The target is the flagellar protein FliJ from a Bdellovibrionales bacterium: MKKFKFRLQRVLDYRNSVKKEKERELAQRNAELHAAEERRDSIMDEQDNVSLPMEGEITMAELQLTKDYQAYLHESLIHQRLLVLEAAGAVEAARDAYIEKAIEAETLETLRKKKVDEHKAERRREERKQLNDLTVQRHRFTKPEDES

The starting design was a 68-residue minibinder: MSDSDSDKALKKLQKEAIAGLVRNIEAIDDSEEDDDDDEIYESVFENGRAVIRAAMKEVRKAEKKKKK

In silico complex, binder last:
Amino acid sequence: MKKFKFRLQRVLDYRNSVKKEKERELAQRNAELHAAEERRDSIMDEQDNVSLPMEGEITMAELQLTKDYQAYLHESLIHQRLLVLEAAGAVEAARDAYIEKAIEAETLETLRKKKVDEHKAERRREERKQLNDLTVQRHRFTKPEDES
Amino acid sequence: MSDSDSDKALKKLQKEAIAGLVRNIEAIDDSEEDDDDDEIYESVFENGRAVIRAAMKEVRKAEKKKKK
Repeated sequence: MKKFKFRLQRVLDYRNSVKKEKERELAQRNAELHAAEERRDSIMDEQDNVSLPMEGEITMAELQLTKDYQAYLHESLIHQRLLVLEAAGAVEAARDAYIEKAIEAETLETLRKKKVDEHKAERRREERKQLNDLTVQRHRFTKPEDES
Repeated sequence: MSDSDSDKALKKLQKEAIAGLVRNIEAIDDSEEDDDDDEIYESVFENGRAVIRAAMKEVRKAEKKKKK
């Protein structure tokens, strides 16, 4: 009985390795987006926590320092939101690249499965023929006259 | 509008692209050319990528029109 060998197995293995590389790149871009979003949220949380001194009176120097820090956080948030948008775009590009390579690998895998099914069908036909030949041969040489 | 509808459209597009690519690859394989020549298969895949990119662009464009 013939063992199955997929003629394009080397091409399939290569396409799978490229797919896996794109999957790793997508995971990395997602991790970077998540980190950028956490930094954005941290800045937003700090904005919510900044307040004027709780004592009844404040100096002009204290007021100015608070206002300067609030302006710094505002500018930092604007910049961080741009970084989030950039990271999100990188994720989208990496996802598209992964989908393309996944389709290529799945195409060859689909063909391999089709060839496997064809091979199984041929094997079953050969097995039926061999069993028929053995059945005919057994009828010629085995006559159970003492079976009881 | 639902992201689920967009995902369904993209999955259907991927399935149709795979089916077309399988037919093209199978035709090359049946021609008894050298099966280790990745250059021939790369050309088929590059054409398939171009079709997929165009179709994905149209799906995303239609979704933006609906959302407006």

The site lay mostly along the FliJ helix running from E92 to E118, where I99, I103, T107, L108 and L111 sit among charged side chains, with R7, L8 and R15 near FliJ's N-terminus alongside. The binder met this surface with two helices joined by an acidic loop. All structures and binding effects described here, however plausible, were predicted rather than measured. Each variant was made from the best design so far, called the baseline, and every mutation was in the binder.

The first variant was I25Y/D29E/R53H. On helix 1, I25 grazed target L8, T107, L108 and L111, and D29 formed a salt bridge with target R7. On helix 2, R53 paired with target E100. Predicted affinity was lower, and the variant could not be placed reliably on FliJ. A tyrosine may be too bulky at position 25, though histidine would also be a poorer partner for the target's glutamate.

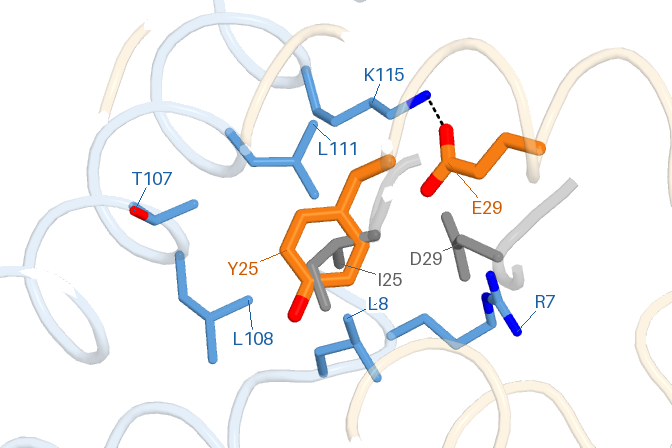
I25Y and D29E near target R7, L8, L111 and K115, with old side chains in gray, new ones in orange and target residues in blue. In every panel, a dashed line is a polar contact in that particular model; the text counts only contacts that most of the models share.

I18T/Y41F changed a helix 1 isoleucine that rested against target I103 and E106, and a helix 2 tyrosine that lay on target L8. The modelled interaction stayed about as strong, so neither mutation was kept. T18 sat against FliJ's E106 and T107, and F41 still covered its L8, suggesting that the ring suffices for that contact. Binder D7 and Q14 also gained polar links to target R95 and E106, respectively.

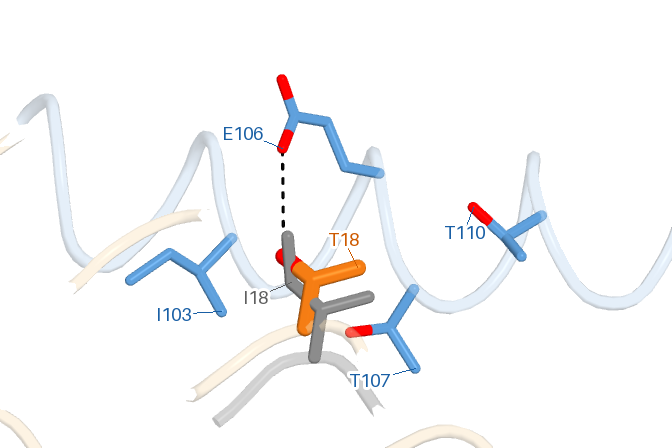
I18T beside target I103, E106, T107 and T110.

In D35E/D36R/Y41R, the loop residue D35 had touched target R7, its neighbor D36 had no regular partner, and Y41 had covered target L8. This variant underperformed in silico. E35 lost the loop's contact, while R41 still reached FliJ's L8 but brought a positive charge close to its R7. That repulsion plausibly contributed.

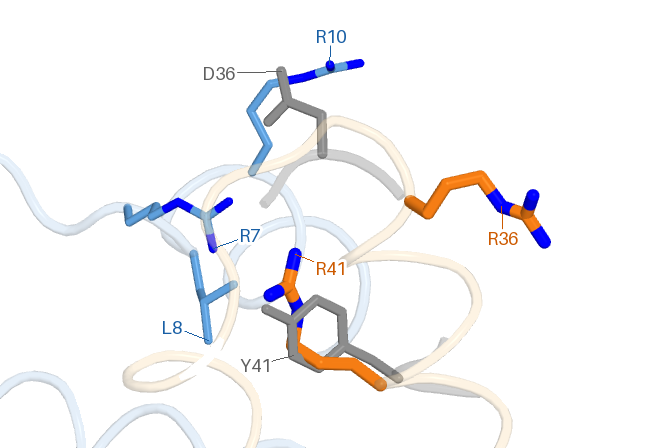
Y41R and D36R near target R7, L8 and R10.

I25S/E33P replaced the isoleucine at the edge of FliJ's leucine patch (L8, L108 and L111) and a loop glutamate with no lasting contact. Predicted affinity was far lower, and no dependable bound arrangement emerged. Serine may have removed hydrophobic support from helix 1, or proline may have restricted the loop.

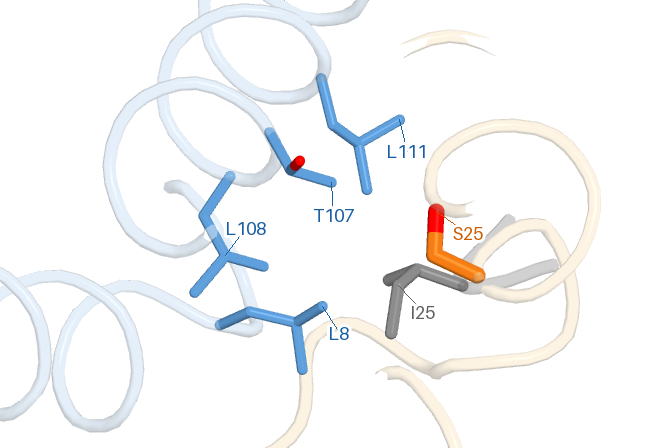
I25S, with the variant overlaid on the earlier design's pose, near target L8, T107, L108 and L111.

Next came Q14M/E26L/F45R. On helix 1, Q14 lay against target I99 and I103, while E26 touched target L111 and paired with K114. On helix 2, F45 nestled among target R15, E104, T107 and L108. The modelled interaction got weaker. M14 and L26 preserved the packing, but the salt bridge to FliJ's K114 was gone. R45 touched only target R15, so a broad aromatic contact had become a probably repulsive one.

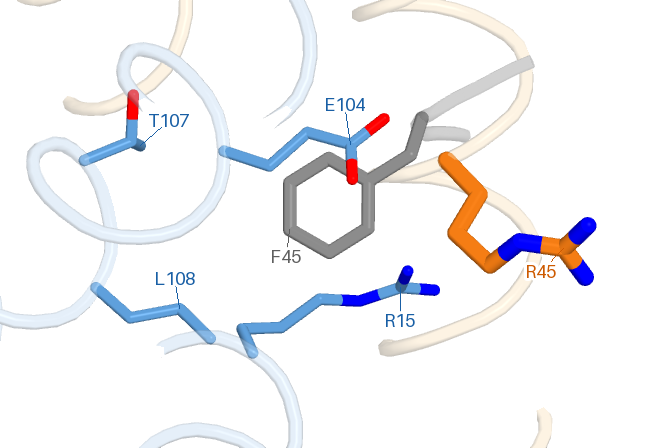
F45R among target R15, E104, T107 and L108.

I25M/E42G altered the isoleucine beside the target's leucines along with E42, a helix 2 residue that paired with target R15. The variant underperformed badly in silico, and its position on FliJ was uncertain. Glycine cannot make that salt bridge and tends to destabilize helices, which offers one explanation, although methionine may also have fitted poorly.

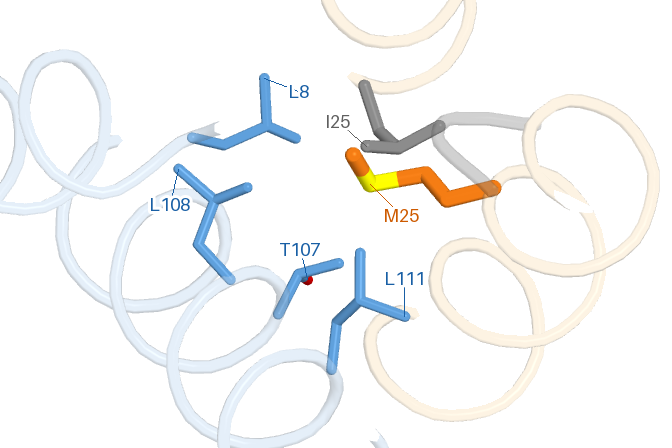
I25M near target L8, T107, L108 and L111.

D29E/F45Y lengthened the acid paired with target R7 and added a hydroxyl to the ring lying among target R15, E104, T107 and L108. Predicted affinity came out lower. E29 kept its salt bridge, but Y45 no longer reached FliJ's T107 or L108. The hydroxyl may have been hard to accommodate in the less polar part of that patch.

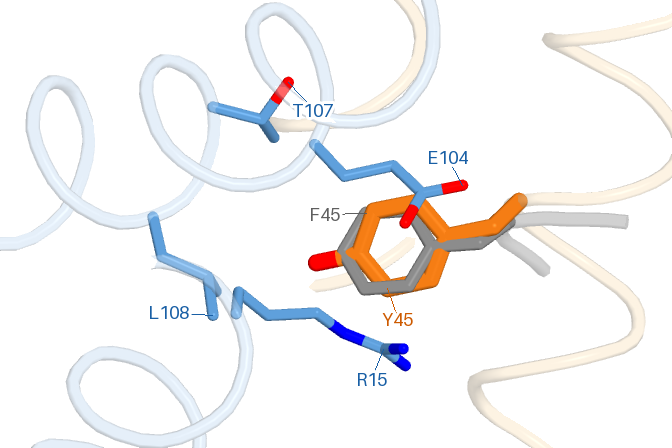
F45Y among target R15, E104, T107 and L108.

L21A/E26D/M56I involved both helices. On the first, L21 touched target T107 and E26 met target L111 and K114; on the second, M56 brushed target D96. Predicted affinity was essentially unchanged, and the baseline stood. A21 and D26 retained those partners, D26 added a salt bridge to target K115, and I56 settled against target D96. The shorter side chains appeared tolerable, at least in this combination.

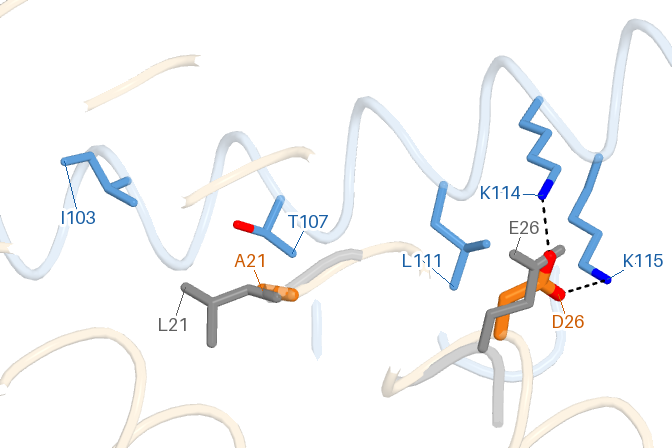
E26D and L21A near target T107, L111, K114 and K115.

In D29E/E33Q/R49N, D29 had paired with target R7 and E33 had no stable contact. R49, on helix 2, had touched target E100 and bridged to E104, close to the target's positive R15 and K101. The variant ran about level with the baseline in silico and was set aside. N49 hydrogen-bonded to FliJ's E104, and E29 paired with both its R7 and K115. Relief from repulsion may have offset the salt bridge lost at position 49.

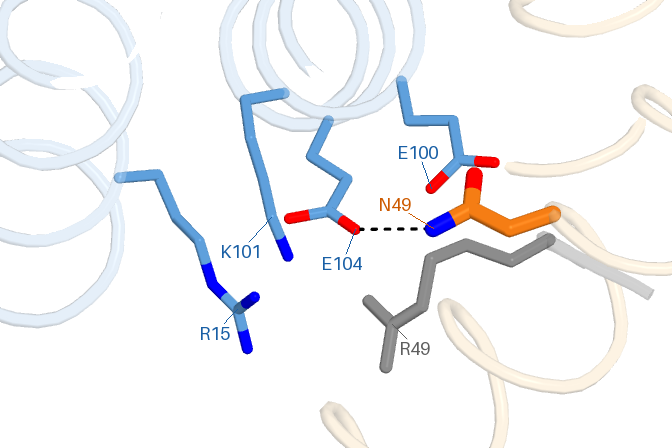
R49N near target R15, E100, K101 and E104.

I18T/E32M changed the isoleucine against target I103 and E106, together with a loop glutamate that had no consistent partner. The modelled interaction got stronger, and this became the baseline. T18 hydrogen-bonded to FliJ's E106, as did binder Q14, while binder D7 paired with target R95. M32 made no lasting contact. A hydroxyl suits a neighboring carboxylate, but I18T had brought no net gain alongside Y41F, where T18 lacked this bond, so it cannot take sole credit.

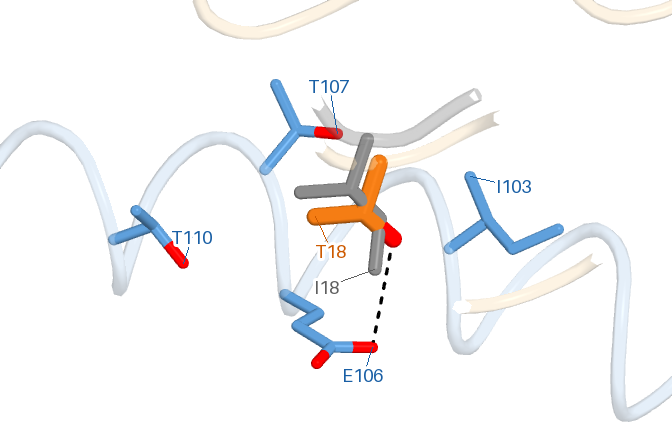
I18T alongside target I103, E106, T107 and T110.

N24R/M56L followed. N24, on helix 1, made no regular contact with FliJ, while M56 in this baseline rested on target D96 and I99. Predicted affinity was higher, and both mutations were carried forward. The contacts do not explain why: L56 had the same partners, R24 had none, and binder D7 lost its salt bridge. Arginine and leucine both favor helices, so a steadier fold is one possibility.

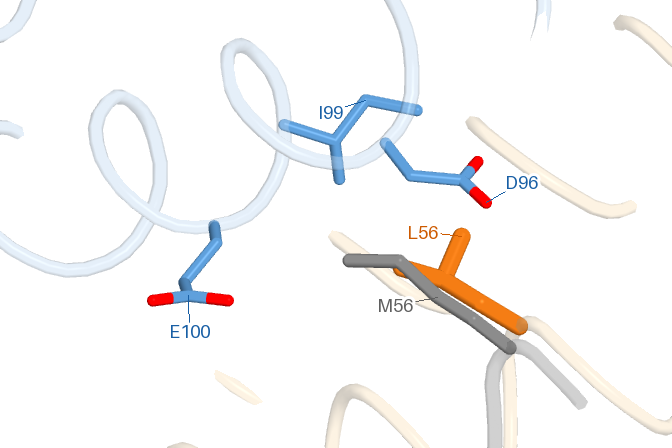
M56L near target D96, I99 and E100.

D34P/R60H replaced a loop aspartate that skimmed target R7 and a helix 2 arginine that touched target E92 and paired with D96. There was little change in the modelled interaction, and neither was adopted. H60 hydrogen-bonded to both of those target acids, perhaps compensating for the missing salt bridge.

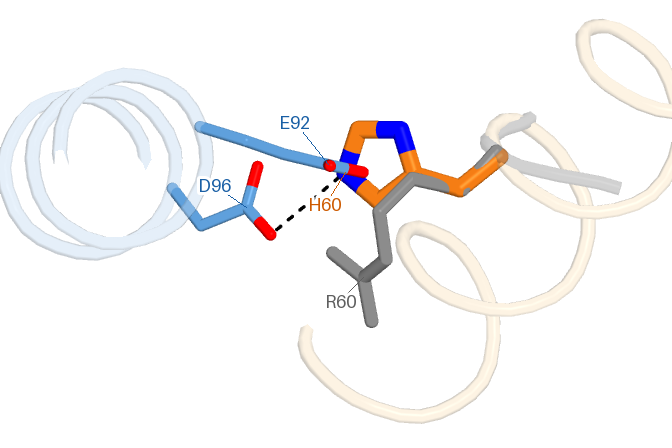
R60H beside target E92 and D96.

F45V/L56M exchanged the ring among target R15, E104, T107 and L108 for valine, and reverted the leucine on target D96 and I99. Predicted affinity was much lower. V45 reached only FliJ's E104, and M56 only its D96. Valine was probably too short to span the patch, though the reversion may have added to the loss.

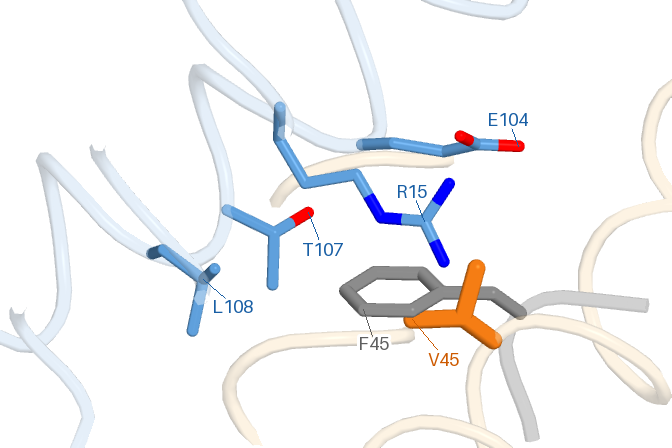
F45V among target R15, E104, T107 and L108.

E26M/F45Q altered the glutamate that met target L111 and K114, and the phenylalanine spanning from target R15 to L108. The modelled interaction got far weaker. M26 stayed on FliJ's L111 without a salt bridge, and Q45 merely grazed its R15. Binder D30 and Y41 also lost their links to target K115 and R7, respectively. Giving up a charge pair and aromatic packing together likely loosened this end of the interface.

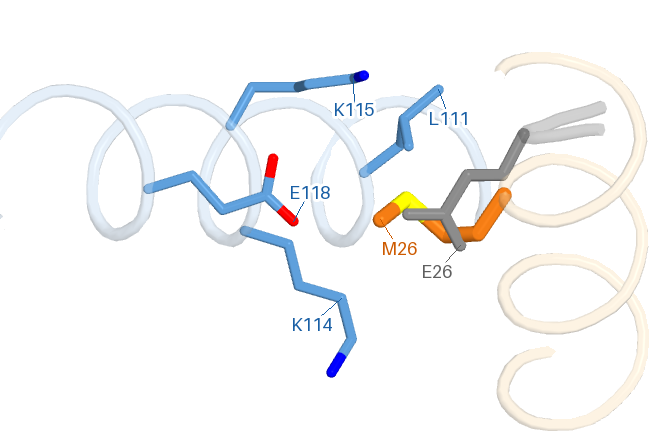
E26M near target L111, K114, K115 and E118.

In E26L/I52A, the acid paired with target K114 changed along with I52, which lay on target E100 and I103 from helix 2. This variant underperformed by a wide margin in silico. L26 touched FliJ's L111 and K114 but could not complement the lysine's charge, and A52 scarcely reached its I103. Either the lost salt bridge or the gap left by alanine could have mattered.

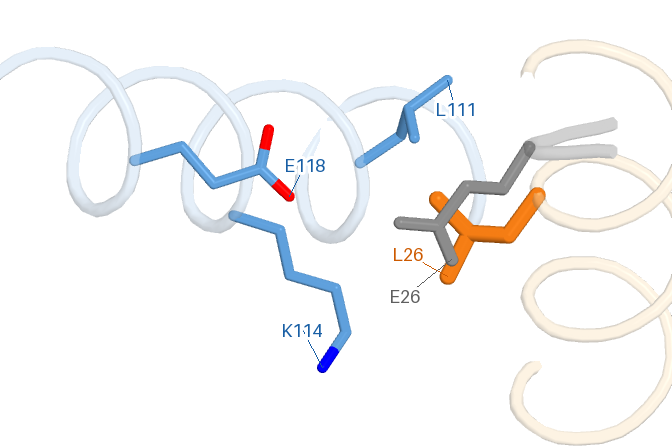
E26L near target L111, K114 and E118.

F45L/E63K replaced the ring among target R15, E104, T107 and L108, plus a helix 2 glutamate close to the similarly charged target E92. Predicted affinity was lower. L45 contacted only FliJ's E104, and K63 brushed its E92 without forming a salt bridge. Hydrophobicity alone seemed insufficient at position 45, where the reach and flat shape of phenylalanine may count.

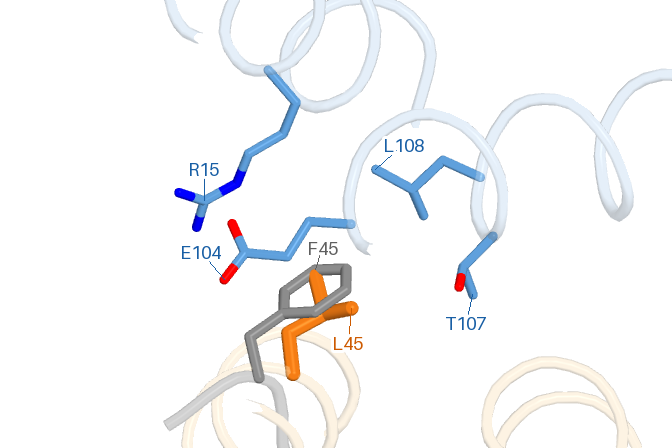
F45L among target R15, E104, T107 and L108.

T18A/A55L changed the threonine hydrogen-bonded to target E106 and a helix 2 alanine with no regular target contact. The modelled interaction became much weaker. A18 lay against FliJ's E106 and T107 but had no hydroxyl to offer, and L55 found no partner on the target. The missing hydrogen bond may have contributed, as might crowding of the binder's own helices by leucine.

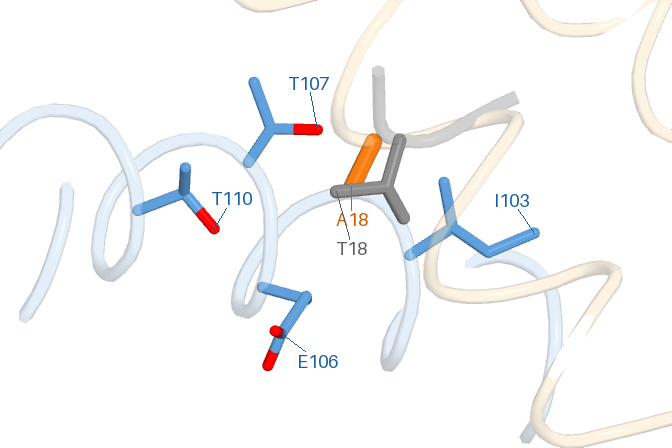
T18A beside target I103, E106, T107 and T110.

D3E/G48N/I52V altered two residues without steady partners, D3 near the binder's N-terminus and G48 in helix 2, and the isoleucine on target E100 and I103. The variant outperformed the baseline in silico, and all three mutations were kept. V52 still rested on FliJ's I103, N48 lightly touched it, and E3 stayed free. Elsewhere, binder I25 took over from F45 in packing against target T107, and binder D7 paired with target R95 again. Replacing a glycine may have steadied helix 2, but no mutation was tested alone.

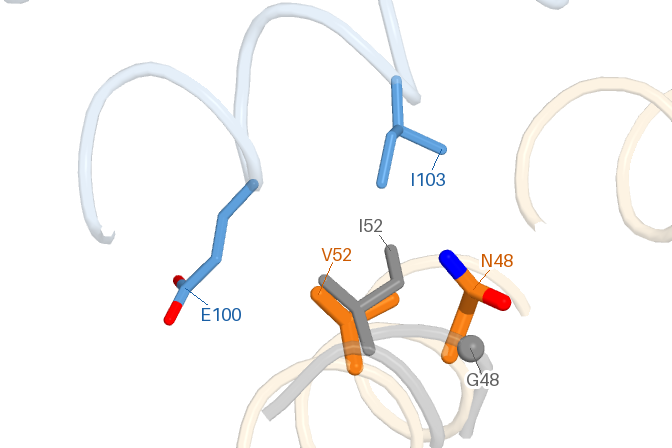
I52V and G48N near target E100 and I103.

That variant was the best overall, carrying D3E/I18T/N24R/E32M/G48N/I52V/M56L, with predicted affinity far higher than the start and a confidently modelled interface: MSESDSDKALKKLQKEATAGLVRRIEAIDDSMEDDDDDEIYESVFENNRAVVRAALKEVRKAEKKKKK

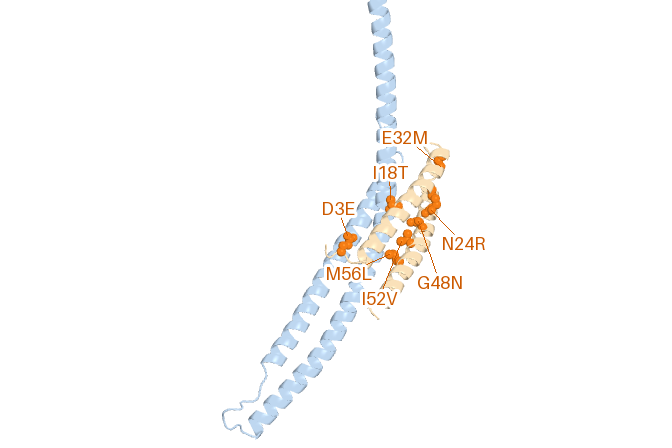
The whole final complex, with FliJ in pale blue, the binder in pale orange and side chains that differ from the start as orange spheres.

Against FliJ, the predictions favor a binder with a nonpolar center and matching charges around it. The clearest preference is for phenylalanine at binder position 45, against target R15, E104 and L108: variants with arginine, tyrosine, valine, glutamine or leucine there all underperformed, though each carried other mutations. With the same caveat, the predictions favor isoleucine at 25 beside target T107, valine or isoleucine at 52 on target I103, and leucine at 56 by target D96. They also favor an aromatic ring at 41 over target L8 and a threonine at 18 that can hydrogen-bond to target E106.

Around that center, the favored design places acids at 26, 29, 30 and 42 to meet FliJ's K114, R7, K115 and R15, and another at 7 for its R95. Arginines at 49, 53 and 60 face FliJ's E104, E100, D96 and E92, although hydrogen-bonding replacements appeared tolerable at 49 and 60. The predictions argue against putting positive charge at 41 or 45 beside the target's arginines, removing the acid at 26, shrinking 52 to alanine, or trading the helical glutamate at 42 for glycine.